Mutating a minibinder against geranylfarnesyl diphosphate synthase

Target, chloroplastic geranylfarnesyl diphosphate synthase from Leucosceptrum canum: SDSAHSHQAKPHVRNAQFDFKAYMLEKITAVNQALDAALPVREPVKIHEAMRYSLLLGGKRICPIVCLAACHLVGGDESTAMPSAAALEMIHAMSLMHDDLPCMDNDDLRRGRPSNHVVFGEGATVLAGYALIARAFEHIATATQGVGPGKILRVIGELAQLIGAEGVVGGQVVDLRCGGEGQMAIGLEQLEYIHLHKTAASVEASAVAGAVLGGASEEEIERLRKYSRSAGLLFQVVDDILDVTKSSEELGKTAGKDLAAGKTTYPKLLGMEKSREMAEKLKREAQEQLLGFDPIKAAPLIALVDFIAYRDK

Starting binder, 63 residues: MLPPESYIRQAIFRDFKELIKDFTDMTKEEAKKLQKIVAKTDFTPEEREELMKMLEEVIEEED

The predicted pose of the binder on its target:
Amino acid sequence: SDSAHSHQAKPHVRNAQFDFKAYMLEKITAVNQALDAALPVREPVKIHEAMRYSLLLGGKRICPIVCLAACHLVGGDESTAMPSAAALEMIHAMSLMHDDLPCMDNDDLRRGRPSNHVVFGEGATVLAGYALIARAFEHIATATQGVGPGKILRVIGELAQLIGAEGVVGGQVVDLRCGGEGQMAIGLEQLEYIHLHKTAASVEASAVAGAVLGGASEEEIERLRKYSRSAGLLFQVVDDILDVTKSSEELGKTAGKDLAAGKTTYPKLLGMEKSREMAEKLKREAQEQLLGFDPIKAAPLIALVDFIAYRDK
Amino acid sequence: MLPPESYIRQAIFRDFKELIKDFTDMTKEEAKKLQKIVAKTDFTPEEREELMKMLEEVIEEED
């Protein structure tokens, strides 16, 4: 199909035989089914219901899909990576539900539904998030089939490092200090640090987990780290661009407001034109890391970057 | 609070809805293929109708 009717520059059409839209719907269905199976309701019931509420609240499921696609890319069986894909989404759900807490971002809505703490209370939300992290690593350790324990231990170690104090948590700490009124303005270097540690680390953990379980060489793992870092930054640059354009449309143009007005974003630092140029550069860099792999197997990760770059949400 | 099985159905429904909204430049052929996937997925009649309507709008725009 010709993308001439896009509001942006026409994207390069990649592998017209790959049906990305059907792929995404099918993988989201499989991921949700795996999540449901990995976290049945048990005693204590309230905590398990709180965990399931956030885990099954939904999402684009980018990280688990990256995990499965990376595993397949390097020659592995996606079924081997599914426990890690589910675990990544458990960690993602925990981070979002904890970020919504009154002591954090203080958000009462998530994806148009009440936040976990609104439904279950703050205490249950804290406990459910704690339980989700524990369940995630338990699931990787006990449910992963088709590979030896060395690869499983490597996945656990990689994920723990990337989501820990020097990874995602480290990024969140800096992000919280840079938000709010009266905070010192930050430059591009600090903004990139926040996004590399907060968002890109999750994408990196996903790709690395899949690659390890698929039997990737260290060189292949390194290319997928670079893919993931570029894709993660791209996601954030596009999010920032969309926040500006959607806020203008929703409020009848340039309401010039909101809680995020005090937060440094790429458009604030670079302007909209350079932010869009950065997005295009990051897209190309991510896709370049996939050169040299089987183009049929790479098609999902190539198309995912196009989707991230040109999405309307 | 809803039963556990309705959570998974609702999650899949919300995910389909958001993805379909985010897909740009969807062709009629793509929309018809997605309708087949929606038809095979366990949704309530209301949920299925909503997703089918979103996809039918794509199919009908060029007619």

The site is mostly helical. Target Met24, Leu25, Ile28 and Phe307 form a hydrophobic patch beside Lys21, while Lys60, Arg61 and Arg111 supply positive charge from loops. The binder's first helix spans these regions, and the following loop and second helix cover target Lys21 and Ala22. All structures and outcomes here are computed, not measured by experiment. Each step mutates the template, meaning the best binder so far.

Step 1 changes proline 4 to tryptophan, glutamate 18 to glutamine and phenylalanine 23 to serine. Pro4 rests on target Val41 and makes a backbone hydrogen bond to Arg52, Glu18 pairs with target Arg111, and Phe23 lies against target Lys21 and Phe307. The variant scores far below the template. It has no reliable placement, so added bulk, lost charge and the missing ring are all possible causes.

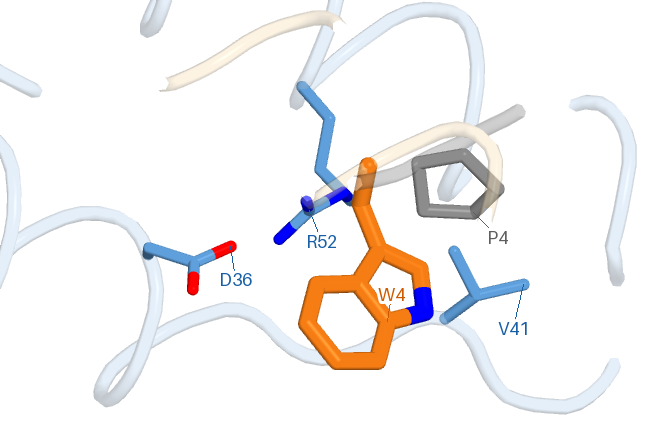
Proline 4 to tryptophan, overlaid on the template pose near target Asp36, Val41 and Arg52, with the old side chain gray, the new one orange and target residues blue. Throughout, dashed lines are the polar contacts of just the one model drawn; a bond that most other predictions lack is treated as absent in the text.

Step 2 mutates proline 4 to glutamate, alanine 11 to glycine and phenylalanine 16 to aspartate. These first-helix residues touch target Val41, Leu56 and Leu25, respectively. The calculation strongly disfavors the set and settles on no clear pose. Less nonpolar surface and a more flexible helix may both contribute.

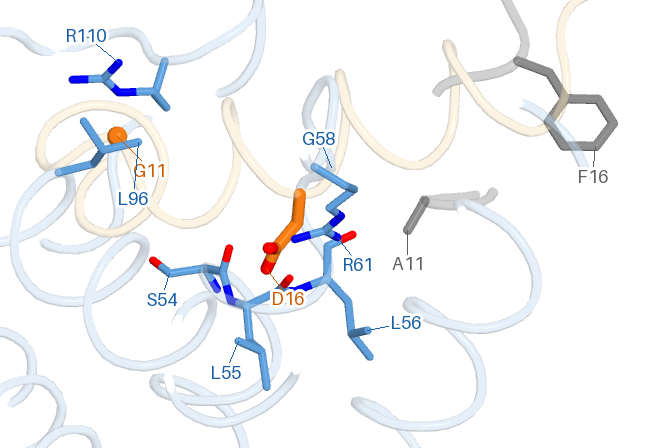
Alanine 11 to glycine and phenylalanine 16 to aspartate, overlaid on the template pose, with target Leu56, Gly58 and Arg61.

Step 3 takes aspartate 25 to alanine and leucine 34 to glycine. Loop residue Asp25 grazes target Lys21, while Leu34, in the second helix, covers target Lys21, Ala22 and Leu25. The predicted effect is strongly negative. The pose becomes uncertain, perhaps because glycine loosens the helix or the loop needs its aspartate.

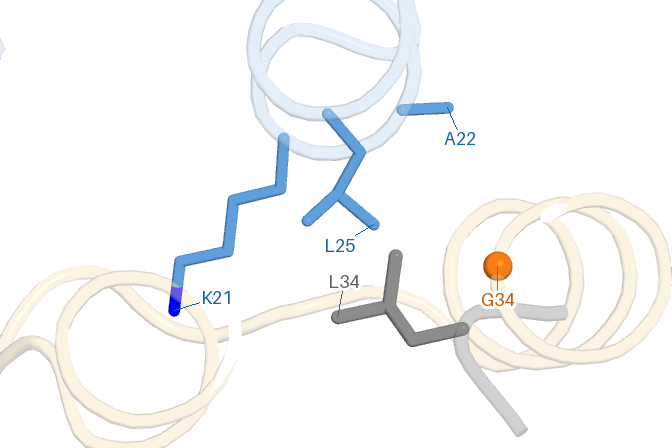
Leucine 34 to glycine beside target Lys21, Ala22 and Leu25.

Step 4 combines leucine 19 to phenylalanine with phenylalanine 23 to glutamate. Leu19 touches all four residues of the target's hydrophobic patch, sharing Phe307 with binder Phe23. The pair ranks far lower. No dependable contacts emerge, but a ring could crowd the patch and a carboxylate is costly to bury.

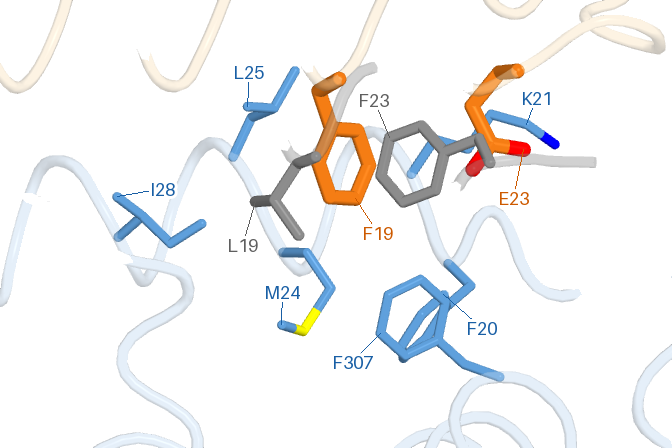
Leucine 19 to phenylalanine and phenylalanine 23 to glutamate, with target Lys21, Met24, Leu25, Ile28 and Phe307.

Step 5 changes isoleucine 12 to threonine and arginine 14 to methionine in the first helix. Ile12 leans on target Asn32. Arg14 hydrogen-bonds to the backbone of target Leu56 and Leu57 but sits near target Arg113. The mutations are predicted to stabilize the complex, and both enter the template. Thr12 hydrogen-bonds to target Asn32, while Met14 has no lasting contact. The gain may come from giving an amide a polar partner, from relieving repulsion between arginines, or from both.

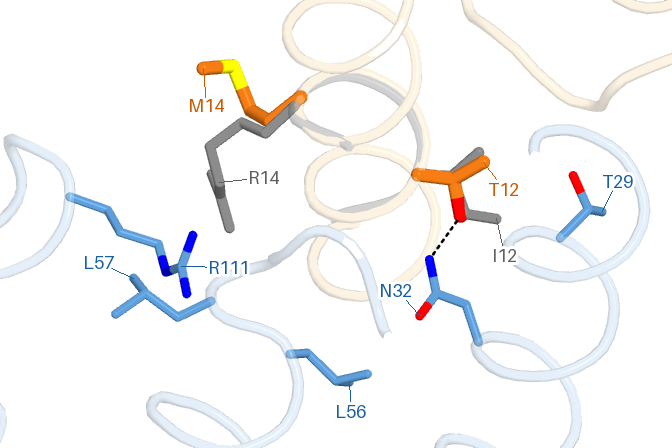
Arginine 14 to methionine and isoleucine 12 to threonine, with target Thr29, Asn32, Leu56 and Leu57.

Step 6 mutates isoleucine 8 to proline, phenylalanine 16 to tyrosine and lysine 21 to glutamate, all in the first helix. Ile8 touches target Asn32, Gln33 and Asp36, Phe16 touches target Leu25, and binder Lys21 has no regular partner. This variant scores above the template and replaces it. Pro8 fits against target Asp36 and Leu56, Glu21 brushes target Lys313, and Thr12 now reaches target Thr29. Tyr16 keeps the packing on target Leu25 and adds hydrogen bonds to its backbone and to Thr29. The hydroxyl is a plausible contributor, though its effect is not isolated.

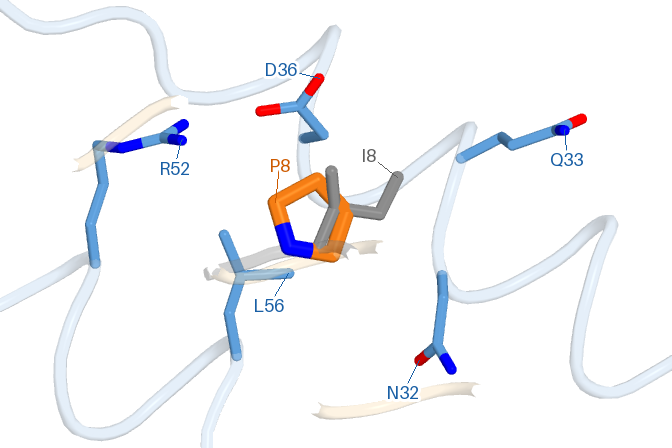
Isoleucine 8 to proline among target Asn32, Gln33, Asp36 and Leu56.

Step 7 takes proline 8 to glycine, glutamate 21 to lysine and leucine 34 to tryptophan. Pro8 contacts target Asp36 and Leu56, Glu21 skims target Lys313, and Leu34 covers target Lys21, Ala22 and Leu25. The result ranks much lower. Gly8 hardly reaches the target, and Trp34 and binder Ile37 both miss target Ala22. Binder Thr12 loses target Thr29, and Tyr16 loses its bond to the target backbone. Such scattered losses suggest that the binder shifts.

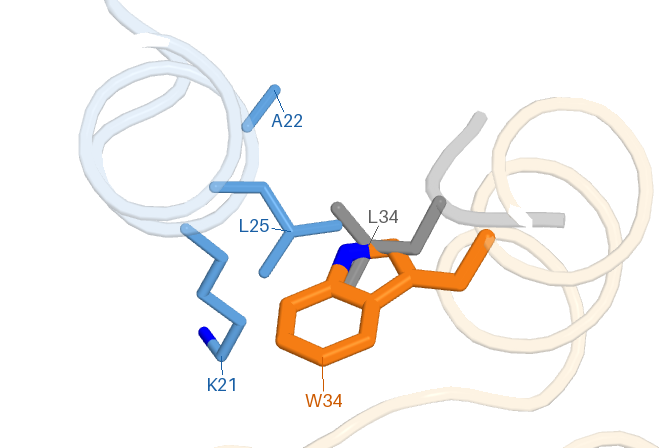
Leucine 34 to tryptophan beside target Lys21, Ala22 and Leu25.

Step 8 pairs methionine 1 to arginine with phenylalanine 23 to histidine. In this template Met1 touches target Val119, and Phe23 still meets target Lys21 and Phe307. The pair is predicted to destabilize the complex severely. Its pose is unresolved, possibly because two nonpolar contacts become polar.

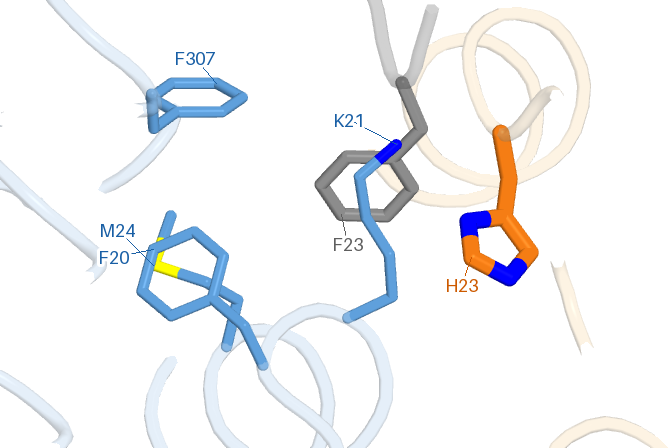
Phenylalanine 23 to histidine among target Phe20, Lys21, Met24 and Phe307.

Step 9 changes threonine 12 to valine, phenylalanine 23 to glutamate and methionine 26 to glutamine. Thr12 touches target Thr29 and bonds to Asn32, while both loop residues lie against target Lys21, with Phe23 also on Phe307. The predicted effect is large and negative, leaving no trustworthy pose. Valine lacks the bonding hydroxyl and the loop loses hydrophobic surface, and either could be responsible.

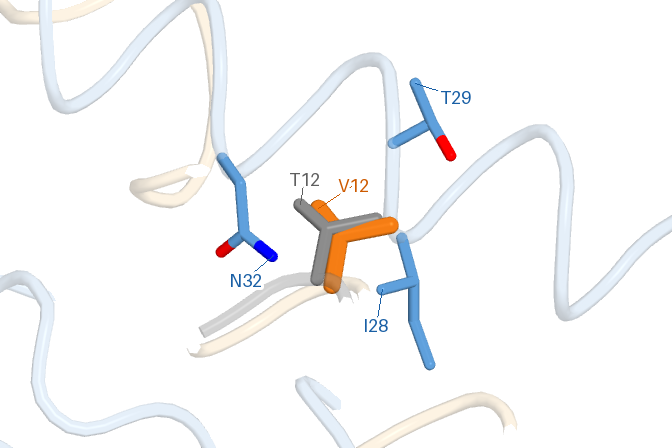
Threonine 12 to valine, overlaid on the template pose, with target Ile28, Thr29 and Asn32.

Step 10 mutates proline 3 to lysine and glutamine 10 to histidine. Neither Pro3, in the opening loop, nor Gln10, in the first helix, consistently touches the target. The variant ranks about level, and the template stays. His10 grazes target Arg113 and binder Pro4 leaves target Val41, apparently minor changes.

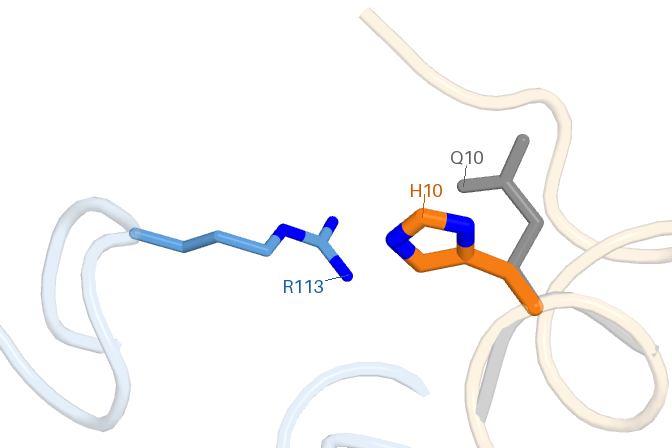
Glutamine 10 to histidine near target Arg113.

Step 11 takes proline 3 to lysine, lysine 33 to arginine and glutamate 56 to glutamine. Only Lys33, in the second helix, reaches the target, lightly touching its Asp19. The predicted effect is about neutral, and nothing is kept. Arg33 forms a salt bridge with target Asp19, which may be too exposed to water to add much.

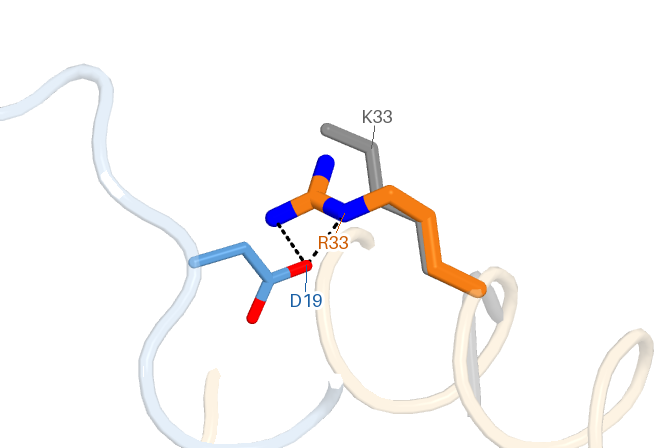
Lysine 33 to arginine near target Asp19.

Step 12 changes proline 4 to lysine, aspartate 25 to glutamate and methionine 26 to glutamine. Pro4 contacts target Val41 and Arg52. Asp25 by now forms a salt bridge with target Lys21, which binder Met26 also touches. The set is heavily disfavored by the calculation and cannot be placed reliably. Lysine might repel target Arg52, or the altered loop might fit poorly.

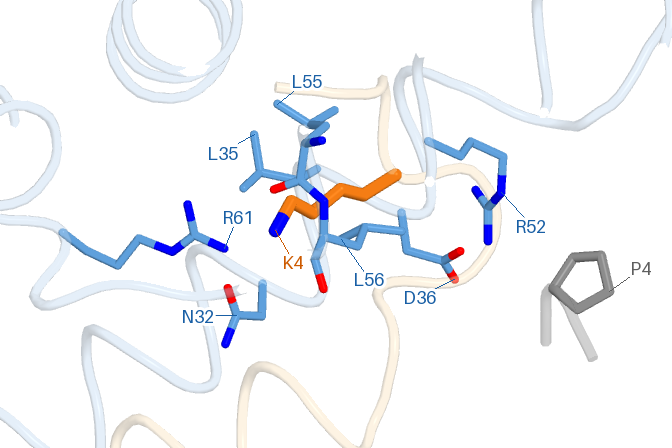
Proline 4 to lysine, overlaid on the template pose, with target Asp36, Arg52 and Leu56.

Step 13 combines alanine 11 to leucine with phenylalanine 23 to methionine. Ala11 sits against target Leu56, and Phe23 against target Lys21 and Phe307. The variant scores far below the template, with no settled pose. Both replacements are nonpolar, so size or shape probably matters at one position or both.

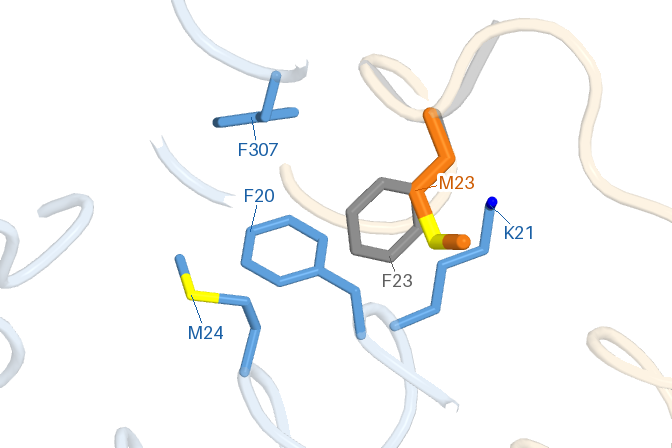
Phenylalanine 23 to methionine, overlaid on the template pose, with target Phe20, Lys21, Met24 and Phe307.

Step 14 mutates aspartate 22 to asparagine and glutamate 30 to glutamine. Asp22 pairs with target Lys60 and touches Phe307, while Glu30 pairs with target Lys21 near the like-charged Asp19. The design ranks far lower and lacks a credible placement. Amides nearly preserve the shapes of these acids, which points to lost charge as the cause.

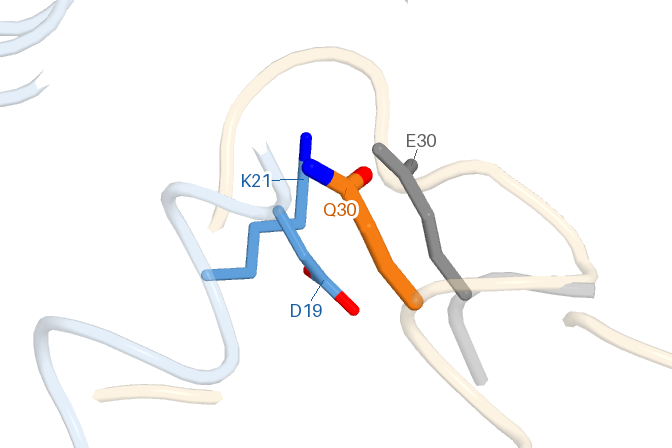
Glutamate 30 to glutamine near target Asp19 and Lys21.

Step 15 takes serine 6 to glutamate, glutamine 10 to histidine and leucine 34 to alanine. Ser6 and Gln10 have no regular partners, while Leu34 covers target Lys21, Ala22 and Leu25. The calculation favors the set, and all three mutations are kept. Glu6 stays free of the target, His10 brushes target Arg113, Ala34 scarcely reaches target Leu25, and binder Lys33 settles onto target Ala22. These contacts do not clearly explain the gain. Alanine may be tolerated because it supports a helix better than glycine and lacks the bulk of tryptophan.

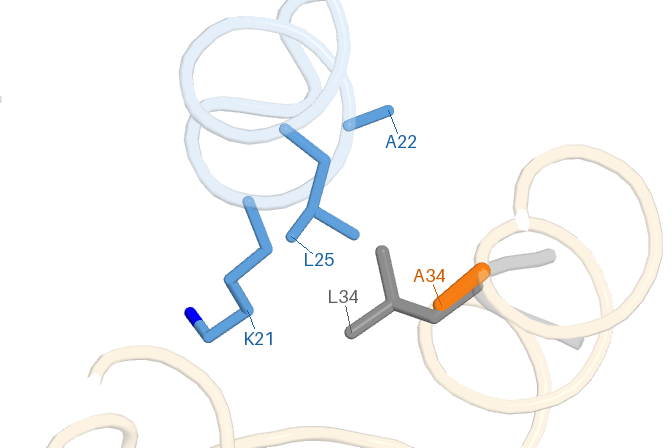
Leucine 34 to alanine beside target Lys21, Ala22 and Leu25.

The best design carries the mutations of steps 5, 6 and 15, ranks far above the start and has a confidently predicted interface: MLPPEEYPRHATFMDYKELIEDFTDMTKEEAKKAQKIVAKTDFTPEEREELMKMLEEVIEEED

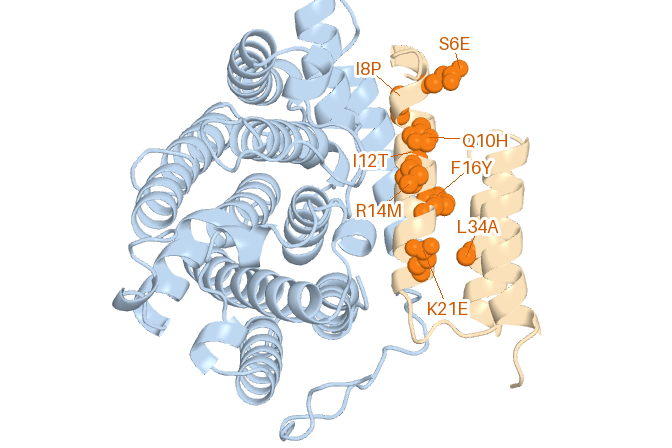
The final complex, with the target pale blue, the binder pale orange and side chains that differ from the start as orange spheres.

The predictions favor a hydrophobic center flanked by acids. Binder Leu19 and Phe23 cover the patch around target Met24 and Phe307. Every variant lacking Phe23 ranks far lower, although each carries other mutations too. Binder Asp15, Glu18 and Asp22 meet the target's basic cluster of Lys60, Arg61 and Arg111, while binder Asp25 and Glu30 pair with target Lys21. Binder Asp15 and Tyr7 look important from their contacts but are never varied.

Along the first helix, the favored combination places Thr12 and Tyr16 where they can hydrogen-bond to target Asn32 and Thr29, compact Pro8 and Ala11 against target Leu56, and an uncharged residue at position 14. Binder position 34 does not need a large side chain. Because mutations come in groups, the cautions are tentative: the predictions disfavor making the hydrophobic center polar, neutralizing the paired acids, putting glycine in the helices, and adding bulk at binder positions 4, 11, 19 or 34.